The target was an acyl-CoA thioester hydrolase from Pseudomonadota.

Target sequence: MTDRPTREDYRWQLDIPTRWMDCDAYGHVNNAIYYAMMDQVVTVYILQAGVIAMGTSPSIGLCVSSACEFHRSIDFPQIVDARLRAGRVGGKSVRYEIGLFTPDEDAPAATGHFVHVYVDRQTRRPVELTAEQRAALSSIAIS

Starting minibinder: MKFTKEQIERILELAKIIAENGGIAAQEEFREMLEIVEENGGDADDAVEILERVAENPDAIYEILNQ

Structure prediction before any mutation:
Amino acid sequence: MTDRPTREDYRWQLDIPTRWMDCDAYGHVNNAIYYAMMDQVVTVYILQAGVIAMGTSPSIGLCVSSACEFHRSIDFPQIVDARLRAGRVGGKSVRYEIGLFTPDEDAPAATGHFVHVYVDRQTRRPVELTAEQRAALSSIAIS
Amino acid sequence: MKFTKEQIERILELAKIIAENGGIAAQEEFREMLEIVEENGGDADDAVEILERVAENPDAIYEILNQ
Repeated sequence: MTDRPTREDYRWQLDIPTRWMDCDAYGHVNNAIYYAMMDQVVTVYILQAGVIAMGTSPSIGLCVSSACEFHRSIDFPQIVDARLRAGRVGGKSVRYEIGLFTPDEDAPAATGHFVHVYVDRQTRRPVELTAEQRAALSSIAIS
Repeated sequence: MKFTKEQIERILELAKIIAENGGIAAQEEFREMLEIVEENGGDADDAVEILERVAENPDAIYEILNQ
């Protein structure tokens, strides 16, 4: 594996406009917002692909681990090219891997991951991924 | 996965706290357990299995952790 992935190492993409309110006085997007952007690309995909459904799916993904490596600033008014792939897809868990890219560079501004454990919506006990969930995750998997 | 004796004792302690405090929803404790598991080559499925096995039988931990 290379030190940092490129856009082509990812399987899905979302454009996320930067907002001035998220920046410091120099126009640099605050680090906390990088996590929000990563969470957004994961959440949009899993809703659109039917891995979960708001308020109704029998299982939901509980985020149990996250990390972000900040490689360079993201600046207003850039539009972030947020890229997503599924790394390890376990029996009850998924590692979502994210790269945040800007139009001016091929190297990512940030890379990171979220690990979700899928749990029963009501009991919050871990549950196996269904075949349908696996199919949706397999379409963005790196294998 | 191989764990030190100190890691096994900490995992057991965390598993008991997690079981007493609503399972995986005890997020800080589960996150700490997951860090130990990941340091030793496991993943979130392994951490979940440890919790489930300790809840059923605390002595099973040694079989899971290869002690």

All structures and binding effects here were computed rather than measured, and could be mistaken.

## Round 1

Let's talk about D43→E with D45→Y. The pair was predicted to hurt binding badly. Binder D43 had formed a salt bridge with target R88, while D45, on helix 3, had hydrogen-bonded to the backbone of target G91, K92 and S93 and to the S93 side chain. The mutant had no reliable placement. Tyrosine probably could not replace a compact carboxylate against that backbone, though neither mutation was tested alone.

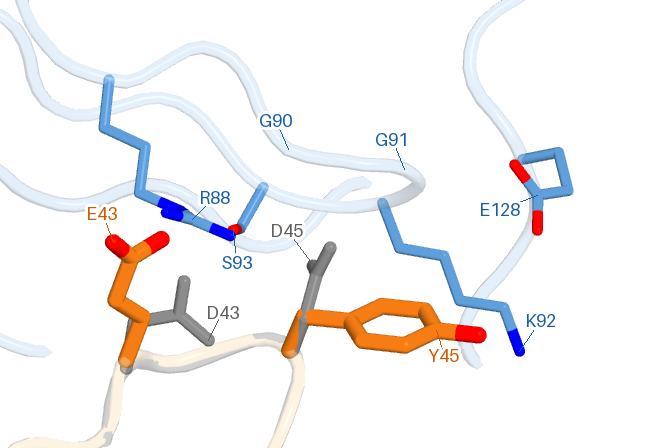
D45→Y and D43→E overlaid on the earlier pose (old side chains gray, new orange), with target R88 and G90–S93 in blue. The close-ups each come from a single predicted structure, whose polar contacts are dashed; only those that persist from model to model count as bonds in the text.

## Round 2

The binder bearing A55→I was predicted to engage the target about as tightly as the working design, still the starting sequence. Neither side chain made lasting target contact from this helix 3 position, and the mutation was not kept.

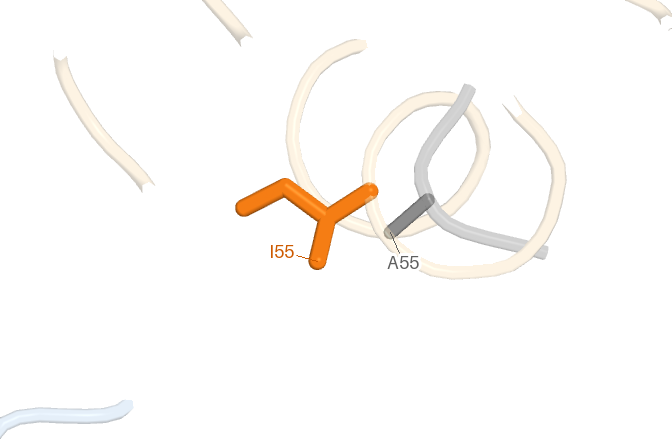
A55→I, with no target residue near enough to draw.

## Round 3

Re: A44→Y and E52→F — predicted binding was far looser. On helix 3, A44 had grazed target S93, V115 and V117, and E52 had paired with target K92. No convincing complex formed. Crowding at position 44, loss of the salt bridge, or both could have been responsible.

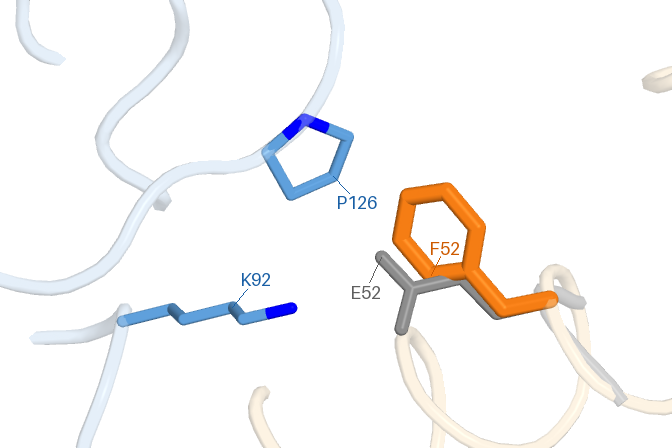
E52→F overlaid on the earlier pose, beside target K92 and P126.

## Round 4

Next came I24→D, F30→I, A44→P and V48→I. Together they severely hurt predicted binding. Binder I24 had rested on target L62 and V117, F30 on target V64, and V48 on target V117 and P126. Reshaping so much hydrophobic contact at once plausibly explained why the binder no longer settled in place.

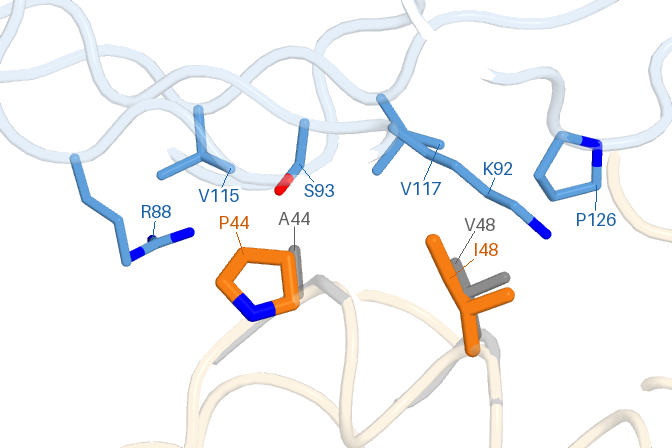
V48→I and A44→P near target S93, V115, V117 and P126.

## Round 5

The binder bearing A44→H was predicted to engage the target far less tightly than the working design. Alanine had only brushed target S93, V115 and V117, yet histidine alone left no dependable pose. This suggested little room at position 44, consistent with the tyrosine in round 3.

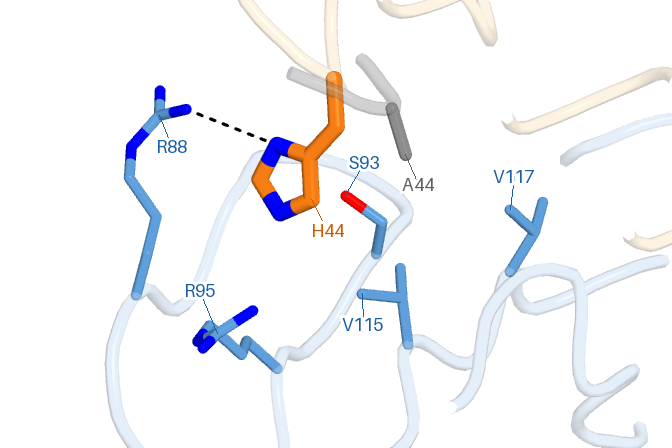
A44→H among target R88, S93, R95, V115 and V117.

## Round 6

Re: I17→A and F30→Y — modelled binding was much weaker, and the placement uncertain. I17, on helix 1, had made no persistent target contact, while F30, on helix 2, had leaned on target V64. Shortening I17 might have loosened the binder's own fold, but its effect could not be separated from that of the added hydroxyl.

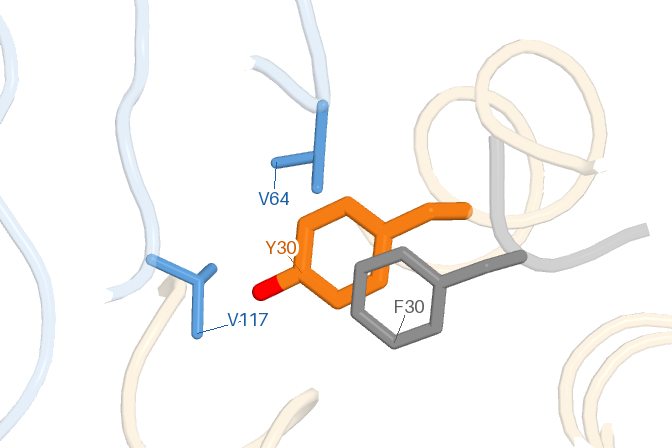
F30→Y beside target V64 and V117.

## Round 7

Let's talk about F30→K. It was predicted to hurt binding greatly. The ring that had covered target V64 became a flexible, charged chain, and no clear pose remained. This single mutation suggested that the nonpolar strand surface needed a hydrophobic partner.

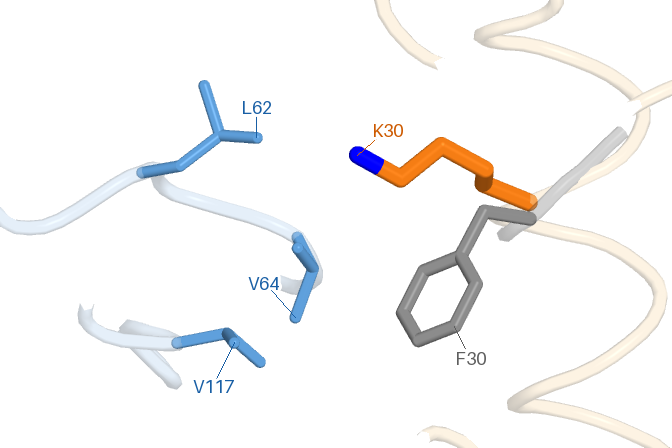
F30→K overlaid on the earlier pose, with target L62, V64 and V117.

## Round 8

With I24→R and L34→K, the binder was expected to engage the target far less tightly. Loop residue I24 had lain against target L62 and V117, and L34, on helix 2, had skimmed target V64 and S65. The mutant docked unreliably, perhaps because the starting pose put both new charges near nonpolar surface.

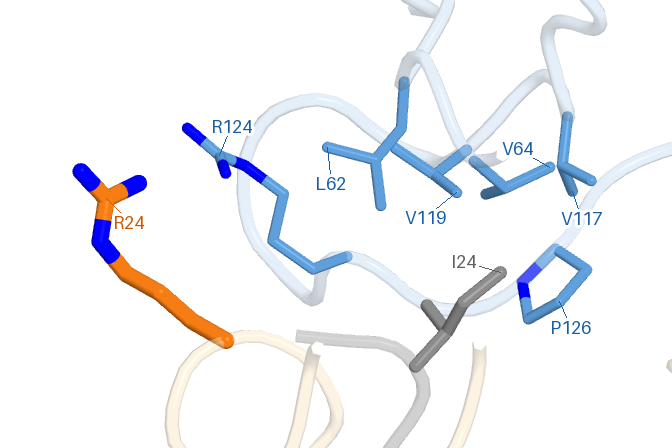
I24→R overlaid on the earlier pose, near target L62, V117 and R124.

## Round 9

Re: I24→M, F30→I, D43→S and E52→H — computed binding was far looser, with no trustworthy pose. The set removed the acidic partners of target R88 and K92 and altered the side chains covering target L62, V64 and V117. Lost charge pairing was a plausible contributor, but was not isolated.

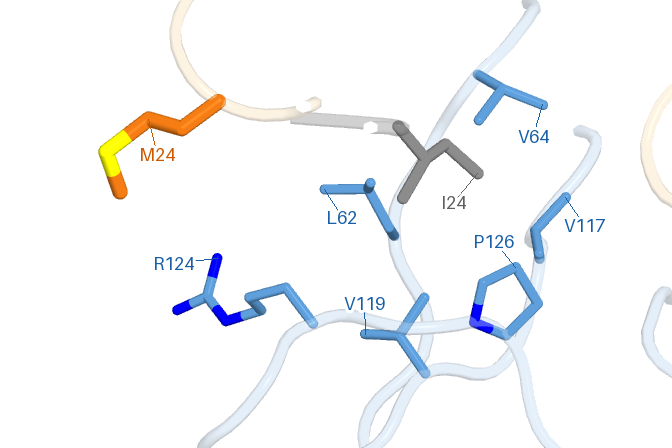
I24→M overlaid on the earlier pose, near target L62, V117 and V119.

## Round 10

This round combined I24→F, F30→Y, A44→S and D45→T. Predicted binding suffered heavily, and the binder found no definite position. Threonine lacked the charge and reach of the aspartate that had bonded to target G91–S93, a possible cause, although the other mutations also changed residues facing the target's strands.

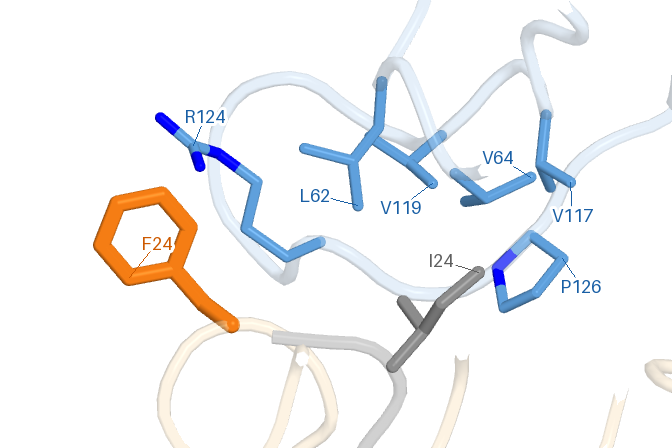
I24→F overlaid on the earlier pose, near target L62, V117 and P126.

## Round 11

The binder bearing A26→I, F30→Y, A55→I and A60→K was predicted to engage the target more tightly, and became the working design. The ring at position 30 moved from target V64 to P126, and I26 lightly met target L62. Binder Q27, R31 and L34 gained packing against target L62, V64 and V115, respectively, while I55 and K60 made no lasting contact.

Broader contact along helix 2 probably helped, though no single mutation could be credited. Y30 was evidently acceptable in this company, despite rounds 6 and 10.

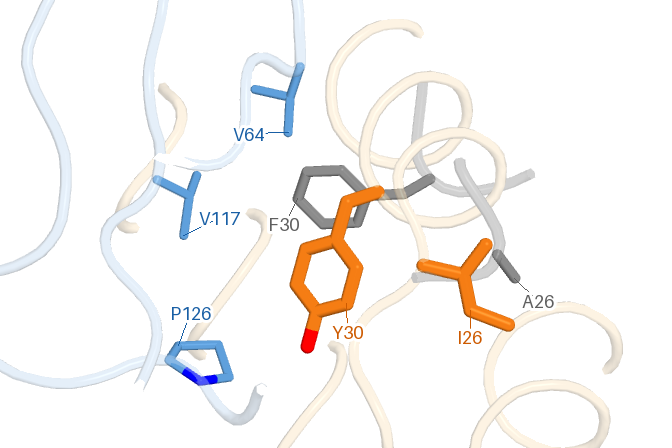
F30→Y and A26→I with target V64, V117 and P126.

## Round 12

Re: L34→F and D45→N — predicted binding was looser than for the new working design, with no secure pose. Binder L34 had contacted target V64 and V115, and D45 had held target G91–S93. Asparagine kept aspartate's size but lost its charge and swapped an acceptor for a donor, which might have suited those backbone groups poorly.

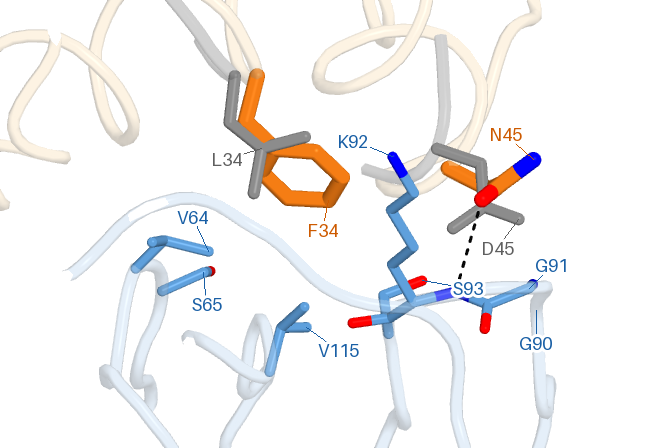
D45→N and L34→F with target G90–S93, V64 and V115.

## Round 13

Let's talk about I24→K. It was predicted to help binding and was carried forward. By now binder I24 lay against target R124, away from its original hydrophobic partners, which might explain why a charge was tolerated. Lysine kept that contact, while binder L34 lost its packing on target V64. These contacts did not explain the gain.

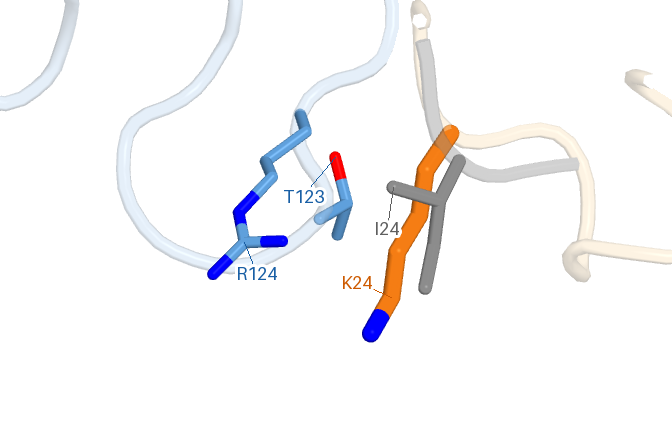
I24→K beside target T123 and R124.

## Round 14

Carrying I26→E, Q27→M, R31→M and D45→L, the binder was predicted to engage the target much less tightly, and could not be placed with confidence. Binder I26 had grazed target L62, Q27 had hydrogen-bonded to the target C63 backbone, and R31 had lain across target V64. Leucine's side chain could supply none of D45's hydrogen bonds. Every replacement of D45 had accompanied a setback, though always alongside other mutations.

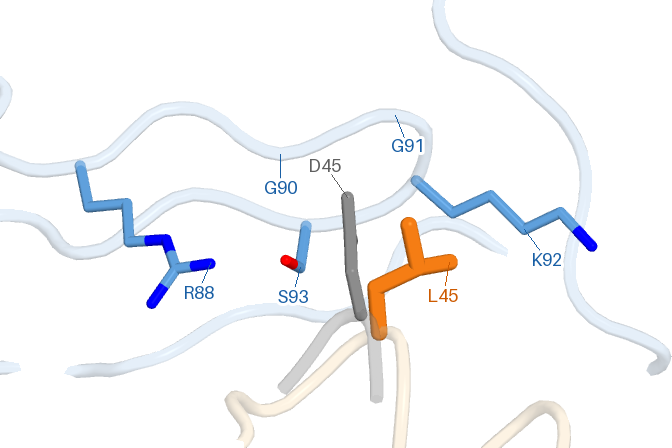
D45→L against target R88 and G90–S93.

## Round 15

Re: E20→D and L34→F — modelled binding was tighter, and both joined the working design. Loop position 20 made no stable target contact before or after. Where L34 had met only target V115, F34 also covered V64 and S65, so the larger ring was the likelier contributor. That cast further suspicion on D45→N in round 12.

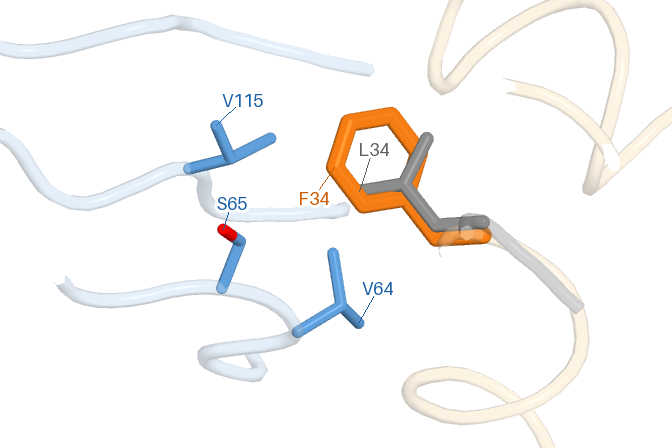
L34→F against target V64, S65 and V115.

## Round 16

Next was A25→Q. It hurt predicted binding. The backbone hydrogen bond between this loop position and target R124 disappeared, and the binder shifted. Binder A19, I26 and Y30 picked up target R125, R124 and L62, respectively, but K24 left target R124 and F34 left target S65 and V115. The new contacts apparently did not make up for the old.

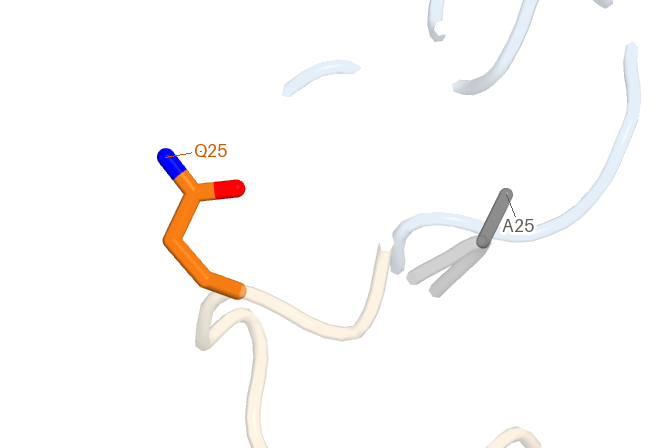
A25→Q with the old binder overlaid on the new pose and no target residue near enough to draw.

## Round 17

The binder bearing Q27→E and Y30→L was predicted to engage the target less tightly than the working design. E27 preserved glutamine's contacts with target L62 and C63. L30 sat on target V64 and V117 instead of P126, which also lost contact with binder E52. Reduced coverage of that proline might have outweighed a new hydrogen bond from binder R31 to the target C63 backbone.

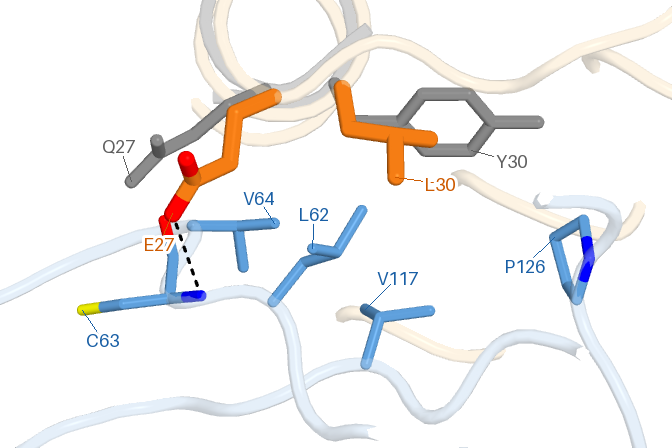
Y30→L and Q27→E with target L62, C63, V64, V117 and P126.

## Round 18

Re: A25→D and E35→R — predicted binding was tighter, and both were kept. D25 only brushed target R124, giving up alanine's backbone bond, and position 35 on helix 2 remained without steady contact. Binder N21 gained hydrogen bonds to target R124 and the T123 backbone, and the A19 backbone bonded to target R125. Binder K24, Q27 and F34 lost some packing.

The new polar network probably compensated. Since round 16 had also lost position 25's backbone bond, that loss alone could not account for either result.

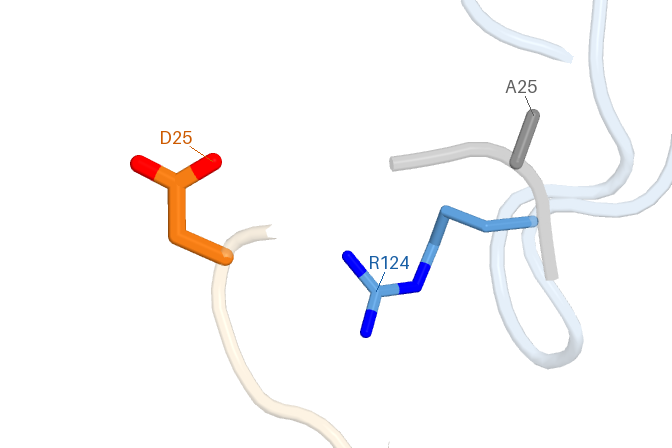
A25→D near target R124, with the old binder overlaid on the new pose.

## Round 19

Let's talk about N21→D, G23→Y, F34→L and L51→I. They were predicted to hurt binding severely. Binder positions 21 and 23 lost their hydrogen bonds to the target's T123–R124 stretch, and position 51 came off target P126. L34 kept target V64 but not V117. Bonds from binder A19 and Y30 to target R125 and R124 also vanished. Release of this target loop likely outweighed the packing gained by binder Q27 and D45.

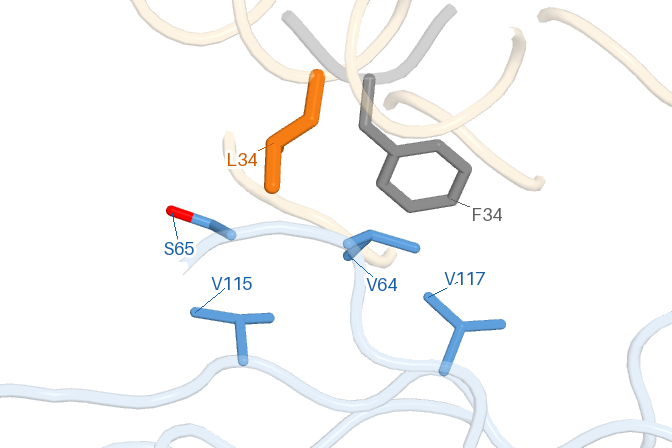
F34→L with target V64, S65, V115 and V117.

## The resulting design

The best design came from round 18 and was predicted to bind far better than the start, with a confidently modelled interface. It carried E20→D, I24→K, A25→D, A26→I, F30→Y, L34→F, E35→R, A55→I and A60→K.

Final sequence: MKFTKEQIERILELAKIIADNGGKDIQEEYREMFRIVEENGGDADDAVEILERVIENPDKIYEILNQ

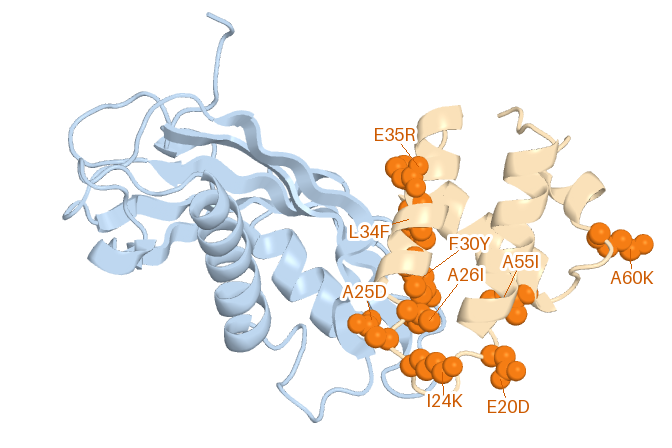
The whole final complex, with the target pale blue, the binder pale orange and the changed side chains as orange spheres.

## What the target wanted

The predictions favored aromatic side chains over the target's hydrophobic strands. In the final model, binder Y30 covered target L62, V64, V119 and P126 and hydrogen-bonded to the R124 backbone, while F34 covered target V64 and V117. Aliphatic binder residues V48 and L51 added packing on target P126, as I26 and I55 did on target R124 and R125.

Around that center, they favored acids at binder positions 43, 45 and 52. D43 and D45 paired with target R88, D45 also bonded to target S93, and E52 paired with target K92. Binder R31 hydrogen-bonded to target C63 and S66, while N21 and the backbones of A19, G23 and K24 held the target's T123–R125 loop.

Single mutations argued against lysine at binder position 30, a bulky histidine at 44 and glutamine at 25. Less directly, the predictions for combined mutations disfavored replacing D45, removing the other salt bridges, trading either aromatic ring for leucine, or disturbing N21 and G23.